The target is Immunity protein 22, from Bacilli.

Target sequence: MADKNDVSLWLGNFSDKEALDKYVEVSYTEEGDSIPSQFEKDYKLGYYDRDLIERDWIPVKNKNIRELLEGFSYDEQLIPQFKNQETIYNSILLVYNYSYNKEEDKRISIVNQNYQINFVGVASYLDE

Starting minibinder sequence: MTRQEASNAVKIRFMLKPLSRKMERFYPRAGSVDEFRETMRSEYALGSRRLALDGLALEEFEAALEEFIRRAQ

Here is the predicted structure of the unmutated complex.
Amino acid sequence: MADKNDVSLWLGNFSDKEALDKYVEVSYTEEGDSIPSQFEKDYKLGYYDRDLIERDWIPVKNKNIRELLEGFSYDEQLIPQFKNQETIYNSILLVYNYSYNKEEDKRISIVNQNYQINFVGVASYLDE
Amino acid sequence: MTRQEASNAVKIRFMLKPLSRKMERFYPRAGSVDEFRETMRSEYALGSRRLALDGLALEEFEAALEEFIRRAQ
Repeated sequence: MADKNDVSLWLGNFSDKEALDKYVEVSYTEEGDSIPSQFEKDYKLGYYDRDLIERDWIPVKNKNIRELLEGFSYDEQLIPQFKNQETIYNSILLVYNYSYNKEEDKRISIVNQNYQINFVGVASYLDE
Repeated sequence: MTRQEASNAVKIRFMLKPLSRKMERFYPRAGSVDEFRETMRSEYALGSRRLALDGLALEEFEAALEEFIRRAQ
């Protein structure tokens, strides 16, 4: 699969951890059909592994990429591949084994009265 | 097995692999075994939070940690 070992990063601002959790939440009907998350709708995501999404909400906004990404899976490999940001963020969202750069109609920034989220970029990791 | 249980199992496995690699890198630099445990437990807590596991991986993590220490001594 072309997206293997790719990681796509979003950074954003949400009111609290529950708001971020709800943003990425996928639910299912009793028949087993998925109800897409707002994240999937916002970015018109293609296939990705819903089990390999990692996210966190922090109470003090930050623009330092090392501090934003520390503790995420493969963080030591990912941190050098991104730059410190111009804006401060409280929300971090990573989709592992997925390359958003391959989407034809890429949305970068979404801002509304409830949240802000920005696609930052794609990195790769070695699964050793 | 429920859908959530299967999903949690995938997340736990995905998180624990890089943590095991960190154990290899951190153990030689730690000033004591207790310091190493504290460091790795902090790393675990961050990973568990990031995947919203609510302590579901704790027993497996602690077993891996103590097995690593046993082998390294």

Every structure here is computed rather than measured, and each verdict on binding rests on how well a predicted interface scores.

The first step is Arg29→Lys, at a position in the binder's first helix that makes no steady contact with the target. The variant ranks better and becomes the parent, the design on which further replacements are made. Lys29 also stays clear of the target, but the binder's Lys17 gains a hydrogen bond to the backbone of target Asp127. Any benefit is presumably indirect.

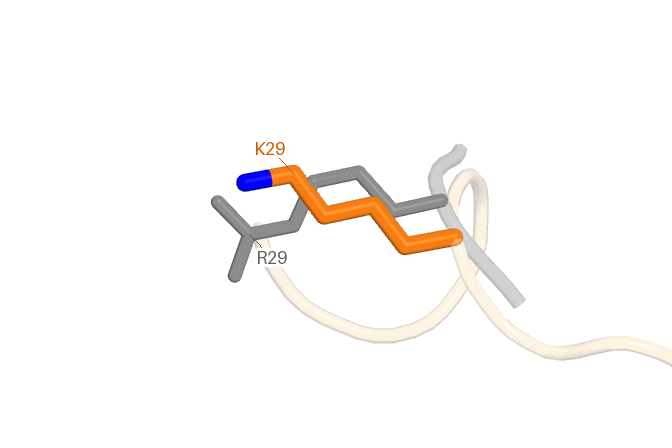
Arg29→Lys, with no target residue near enough to draw; close-ups show the old side chain in gray, the new one in orange and target residues in blue. Dashes in these pictures mark polar contacts in a single prediction; the text counts only contacts that most of the models share.

Ser7→Asp replaces a first-helix hydroxyl that hydrogen-bonds to the target's Asp51. This design ranks worse, and the parent stays. Asp7 puts one negative charge beside another, and the binder's Lys11 no longer rests against Asp51. Other contacts shift, with both gains and losses, but the likeliest cause is the exchange of a hydrogen bond for repulsion.

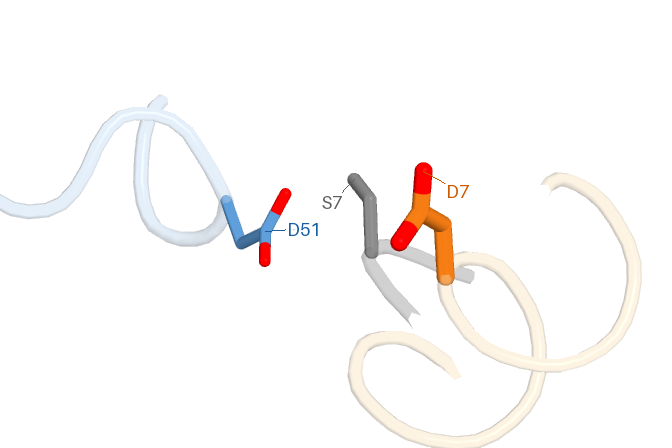
Ser7→Asp beside target Asp51.

Ala52→Val alters a binder loop residue that only grazes the target's Arg55. The variant is expected to be a much weaker binder and is dropped. The prediction finds no reliable way to place it on the target. So faint a contact does little to explain this, though the loop may lack room for a branched side chain.

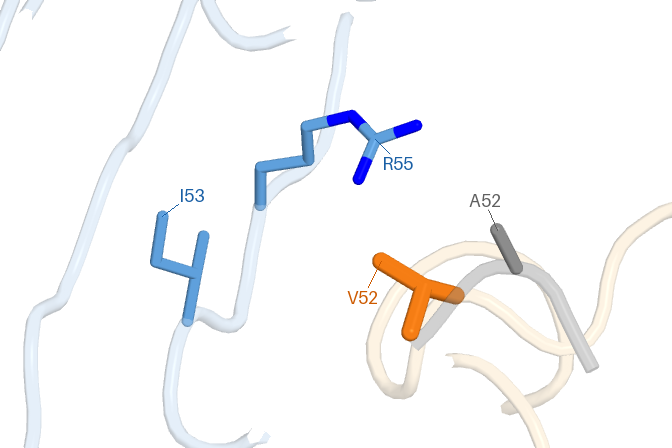
Ala52→Val near target Ile53 and Arg55.

In the first helix, Arg25 forms a salt bridge with the target's Glu76, and the next step is Arg25→Leu. It ranks far below the parent, with no dependable binding arrangement. Leucine suits a helix but offers a carboxylate neither charge nor hydrogen bonds, so the missing ion pair is a plausible cause.

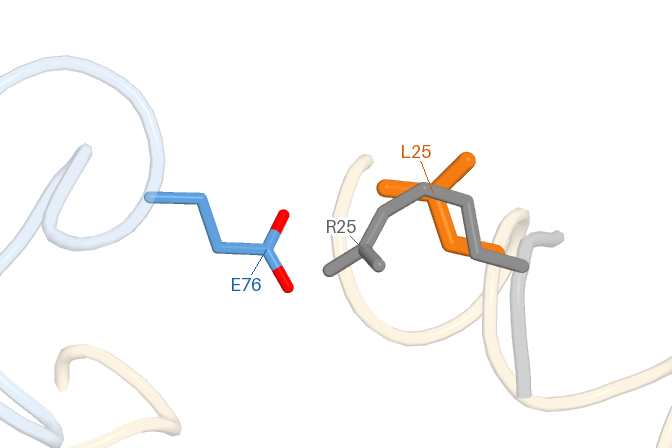
Arg25→Leu and target Glu76, with the variant overlaid on the parent's pose.

Lys11→Leu changes a first-helix side chain that lies against the target's Asp51. Much weaker binding is predicted, and the position of the binder becomes uncertain. A branched hydrocarbon may be a poor neighbour for an aspartate, whereas lysine supplies a slender chain with a positive tip.

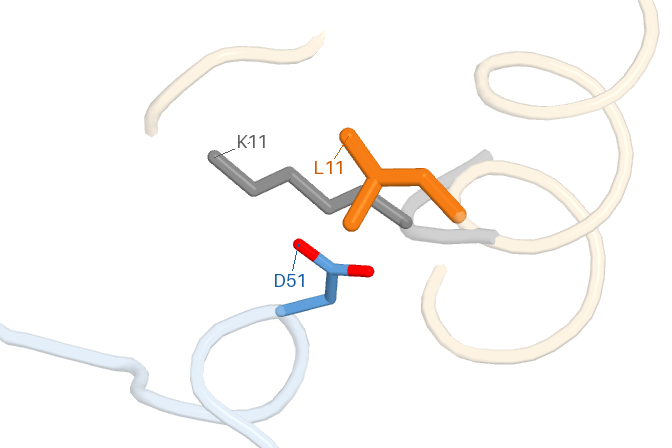
Lys11→Leu and target Asp51, with the variant overlaid on the parent's pose.

Lys11→Arg keeps a positive charge on the residue that touches target Asp51. The design ranks far worse and has no convincing placement. Charge alone therefore seems insufficient. The broad, flat guanidinium group may not fit where lysine's small amino group does.

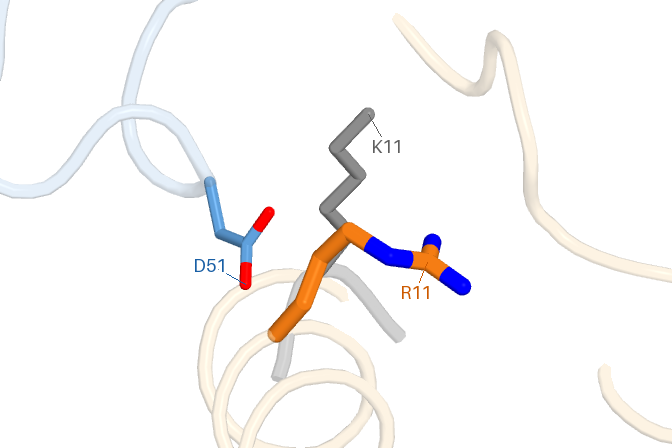
Lys11→Arg next to target Asp51.

With Lys11→Glu, the charge at this same contact with Asp51 is reversed. The expected result is a far weaker binder, again without a well-defined complex. Repulsion between carboxylates could contribute, although the arginine variant suggests that the position demands more than a particular charge.

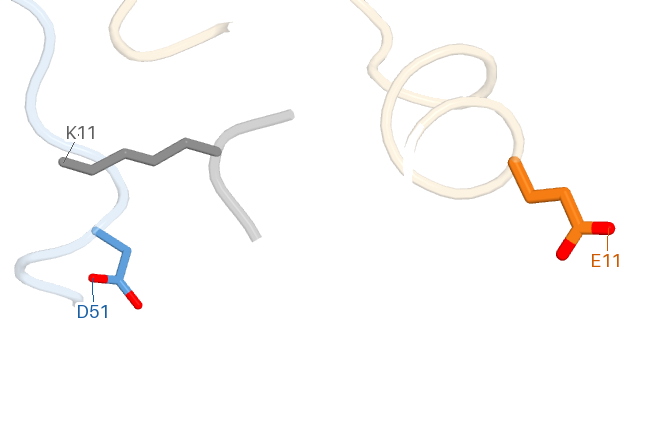
Lys11→Glu and target Asp51, with the variant overlaid on the parent's pose.

Pro18 sits within the binder's first helix, pressed against the target's Ser73 and Tyr74. The replacement Pro18→Lys ranks much worse, and no trustworthy pose emerges. Proline is compact, and a long, charged side chain probably cannot be accommodated where the helix comes so close to this target loop.

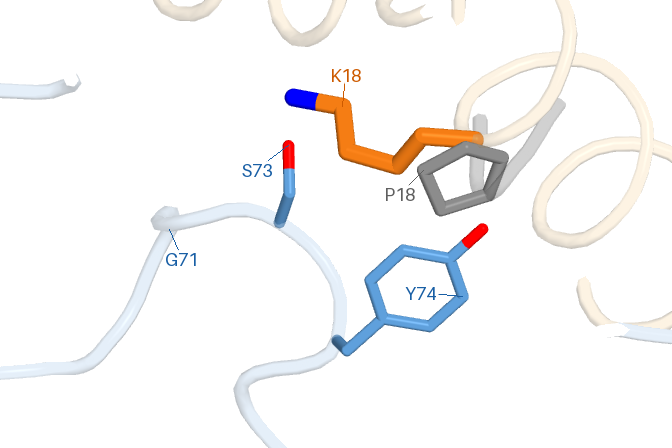
Pro18→Lys among target Gly71, Ser73 and Tyr74.

Leu51→Asn makes a polar residue of the second-helix leucine that leans on the target's Glu54. The ranking falls sharply. Asn51 merely brushes target Arg55, and the first helix loses contacts too: Arg3 leaves target Tyr28, while Val10 and Lys11 leave target Asp51. The spread of these losses suggests that leucine's nonpolar bulk helps to seat this whole end of the binder.

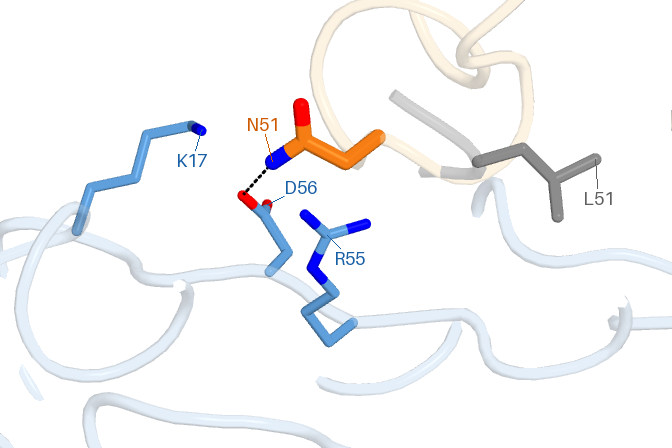
Leu51→Asn with target Lys17, Arg55 and Asp56, the parent overlaid on the variant's pose.

The step Lys22→Ile concerns a first-helix residue that is salt-bridged to the target's Asp75. This variant is expected to bind far more weakly, and it cannot be placed with confidence. Isoleucine cannot pair with an acid, and its branching near the backbone is less favorable in a helix. Either may matter, and the parent keeps Lys22.

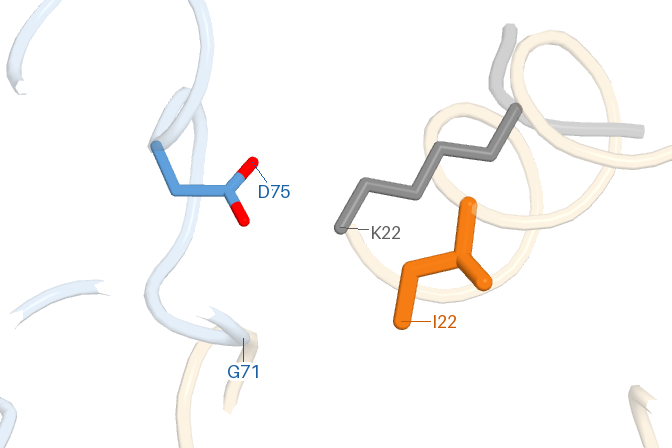
Lys22→Ile with target Gly71 and Asp75, the variant overlaid on the parent's pose.

Arg50→Ile replaces a second-helix residue with many partners on the target. Arg50 forms a salt bridge with Asp56, hydrogen-bonds to the backbone of Glu70, and lies against Arg55, Asp56, Gly71 and Phe72, while its own backbone hydrogen-bonds to that of Arg55. The variant ranks far worse and has no settled pose. Isoleucine could in principle keep the backbone bond, so the loss probably reflects arginine's reach, charge and hydrogen-bond donors, which link a target strand to a neighbouring loop.

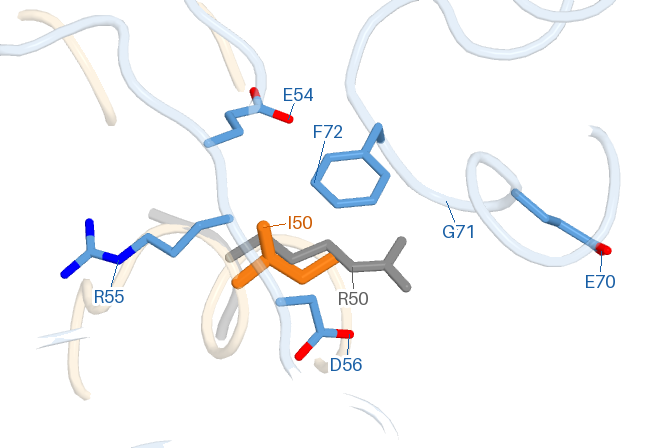
Arg50→Ile with target Glu54, Arg55, Asp56, Glu70, Gly71 and Phe72, the variant overlaid on the parent's pose.

The adjacent Arg49 also forms a salt bridge with target Asp56, packs against that residue and the target's Lys17, and hydrogen-bonds to the backbone of Trp57. Arg49→Met gives what is predicted to be a much weaker binder, with no reliable docking. Methionine retains a long, flexible chain, which points to the charged, hydrogen-bonding tip as the part that is missed.

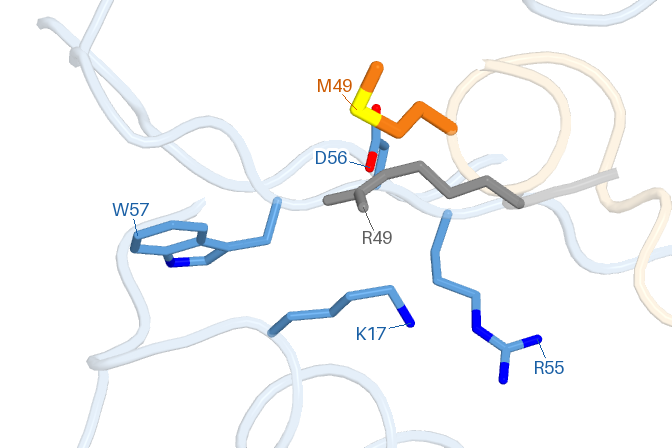
Arg49→Met with target Lys17, Arg55, Asp56 and Trp57, the variant overlaid on the parent's pose.

Lys11→His returns to the binder residue lying against target Asp51. It ranks far below the parent and yields no credible complex. Histidine is shorter, more rigid and mostly neutral. Taken with leucine, arginine and glutamate, it suggests a need for both the shape and the charge of lysine, although the modest contact seen in the parent does not fully explain such strictness.

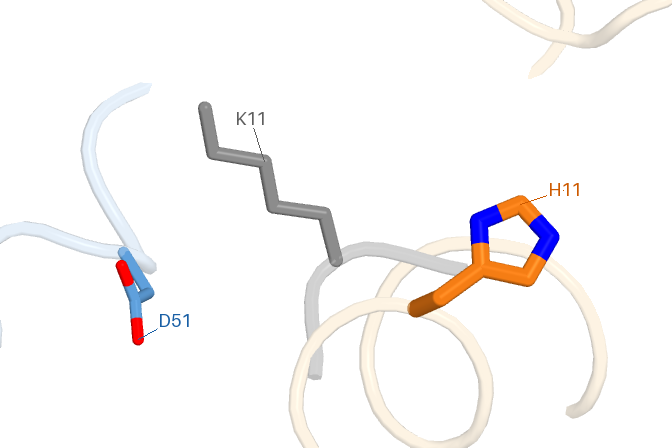
Lys11→His and target Asp51, with the variant overlaid on the parent's pose.

Arg25→His puts a polar ring in place of the binder's salt-bridge partner for target Glu76. Predicted binding is much weaker, and the pose is left undetermined. As with leucine, the likely shortfall is in reach and positive charge, for which polarity alone does not seem to compensate.

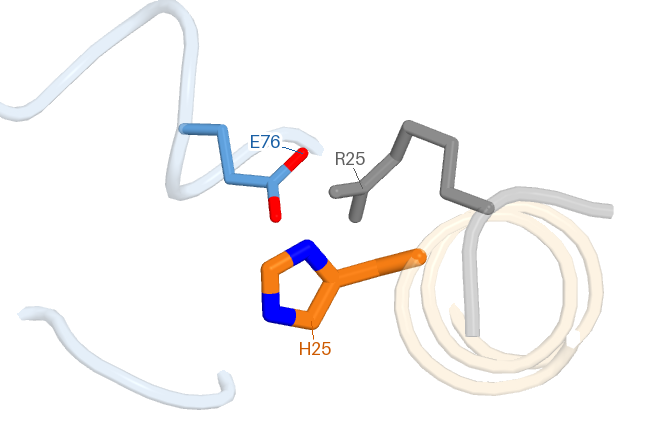
Arg25→His and target Glu76, with the variant overlaid on the parent's pose.

Gly47→Ser adds a small side chain to the second helix, at a point that just skims the target's Gly71. The design ranks far better and becomes the new parent. Ser47 makes only a glancing contact with target Ser73, while the binder's Arg25 now packs against Glu76 in addition to pairing with its charge. These contacts hardly account for so large a gain. Serine is less flexible than glycine and may steady the helix that carries Arg49 and Arg50.

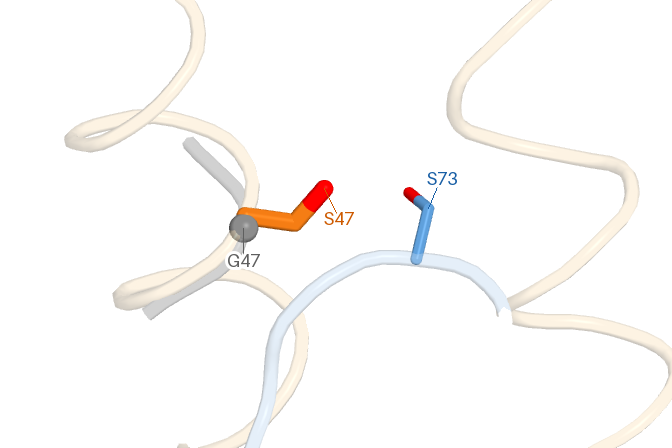
Gly47→Ser near target Ser73.

In this parent, Arg49 touches the target's Lys17 and retains its salt bridge with Asp56. Arg49→Trp is expected to weaken binding greatly, and the model finds no secure placement for it. The large indole ring offers packing surface but no charge, and it may also crowd the site.

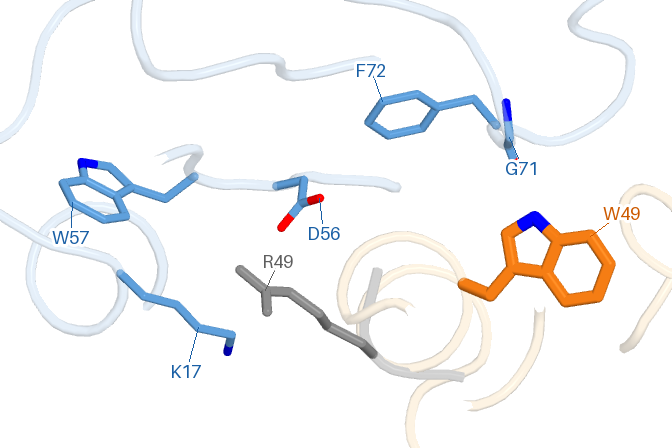
Arg49→Trp with target Lys17, Asp56, Trp57, Gly71 and Phe72, the variant overlaid on the parent's pose.

Arg49→Glu puts an acid at the same position, near target Lys17 and Asp56. The variant ranks much worse, its pose again unresolved. Glutamate might pair with the lysine, but it would repel the aspartate. Methionine, tryptophan and glutamate all give up the salt bridge to Asp56, which is the simplest explanation for their shared outcome.

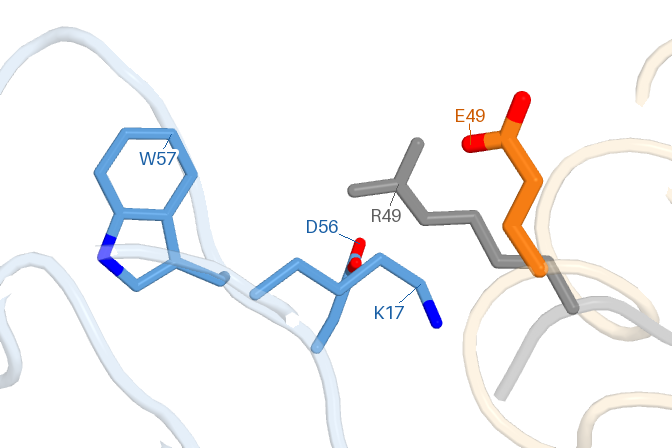
Arg49→Glu with target Lys17, Asp56 and Trp57, the variant overlaid on the parent's pose.

Pro18→Ala revisits the first-helix residue that meets target Ser73 and Tyr74. It is expected to be a stronger binder and takes over as the parent, carrying Lys29 and Ser47 with it. Ala18 keeps the packing that proline had. The binder's Arg21 gains a hydrogen bond to the backbone of target Leu126 and packs on Asp127, and Lys22 gains a hydrogen bond to the backbone of target Phe72, although the binder's Lys17 loses its bond to the Asp127 backbone. Alanine probably allows a more regular helix while remaining, unlike lysine, small enough to fit.

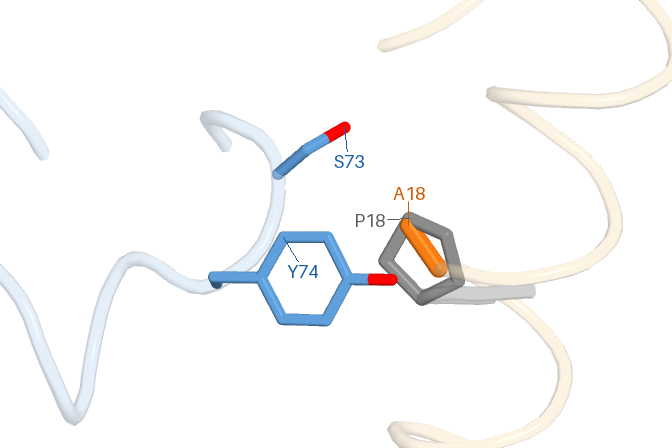
Pro18→Ala against target Ser73 and Tyr74.

The binder's Lys17, in the first helix, packs against target Asp127 and forms a salt bridge with it. Lys17→Gln ranks about the same, so the parent is retained. Gln17 hydrogen-bonds to the backbone of Asp127 instead. That bond may offset the lost ion pair, suggesting that this contact near the end of the target chain can be made in more than one way.

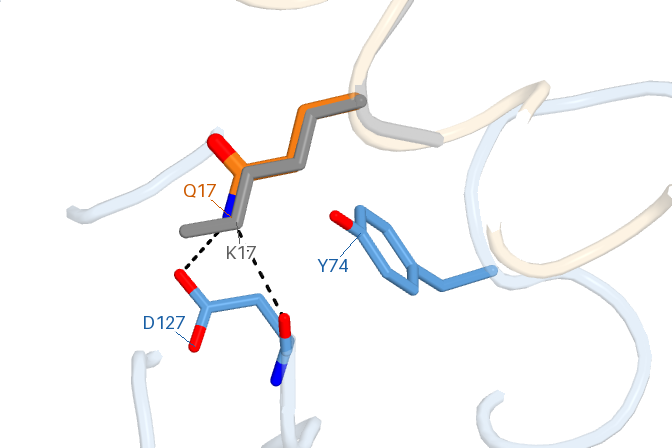
Lys17→Gln near target Tyr74 and Asp127.

The best design combines Arg29→Lys, Gly47→Ser and Pro18→Ala. It ranks far better than the starting design, and its interface is predicted with confidence.

Final sequence: MTRQEASNAVKIRFMLKALSRKMERFYPKAGSVDEFRETMRSEYALSSRRLALDGLALEEFEAALEEFIRRAQ

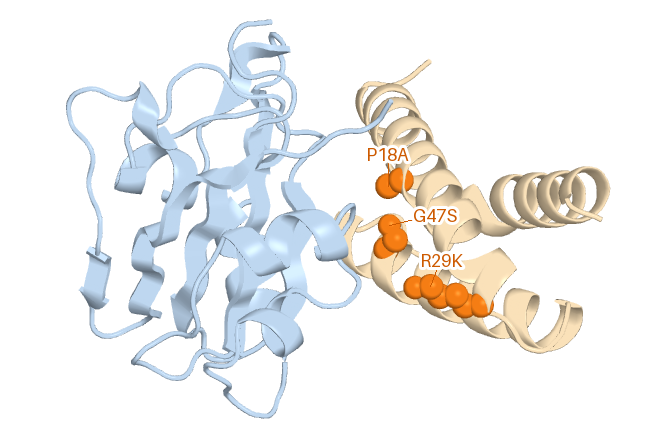
The final complex, with the target in pale blue, the binder in pale orange and the side chains that differ from the start as orange spheres.

Against this target, the predictions favor long, positively charged side chains facing its acidic residues. Binder Arg49 and Arg50 pair with target Asp56, Lys22 with Asp75, and Arg25 with Glu76. At target Asp51, they favor the binder's Ser7 as a hydrogen-bonding partner and lysine specifically at position 11. Binder position 17 is more tolerant, accepting lysine or glutamine beside target Asp127.

Close packing completes the modelled interface. Binder Leu51 is preferred to asparagine against target Glu54, and small residues are favored at binder positions 18, 47 and 52: alanine, serine and alanine respectively. The binder's Phe14 lies against target Leu52, Ser73, Tyr74 and Tyr96, and its Arg21 binds the backbone of target Leu126 and Glu128, but neither is varied, so their importance is inferred from contacts alone.

The predictions argue against placing acids near target Asp51 or Asp56, trading the salt bridges to Asp56, Asp75 and Glu76 for uncharged side chains, and adding bulk at binder positions 18 and 52. They favor keeping the charged contacts intact and making small changes around them, including replacing the helical proline and glycine with residues likely to hold the helices steadier.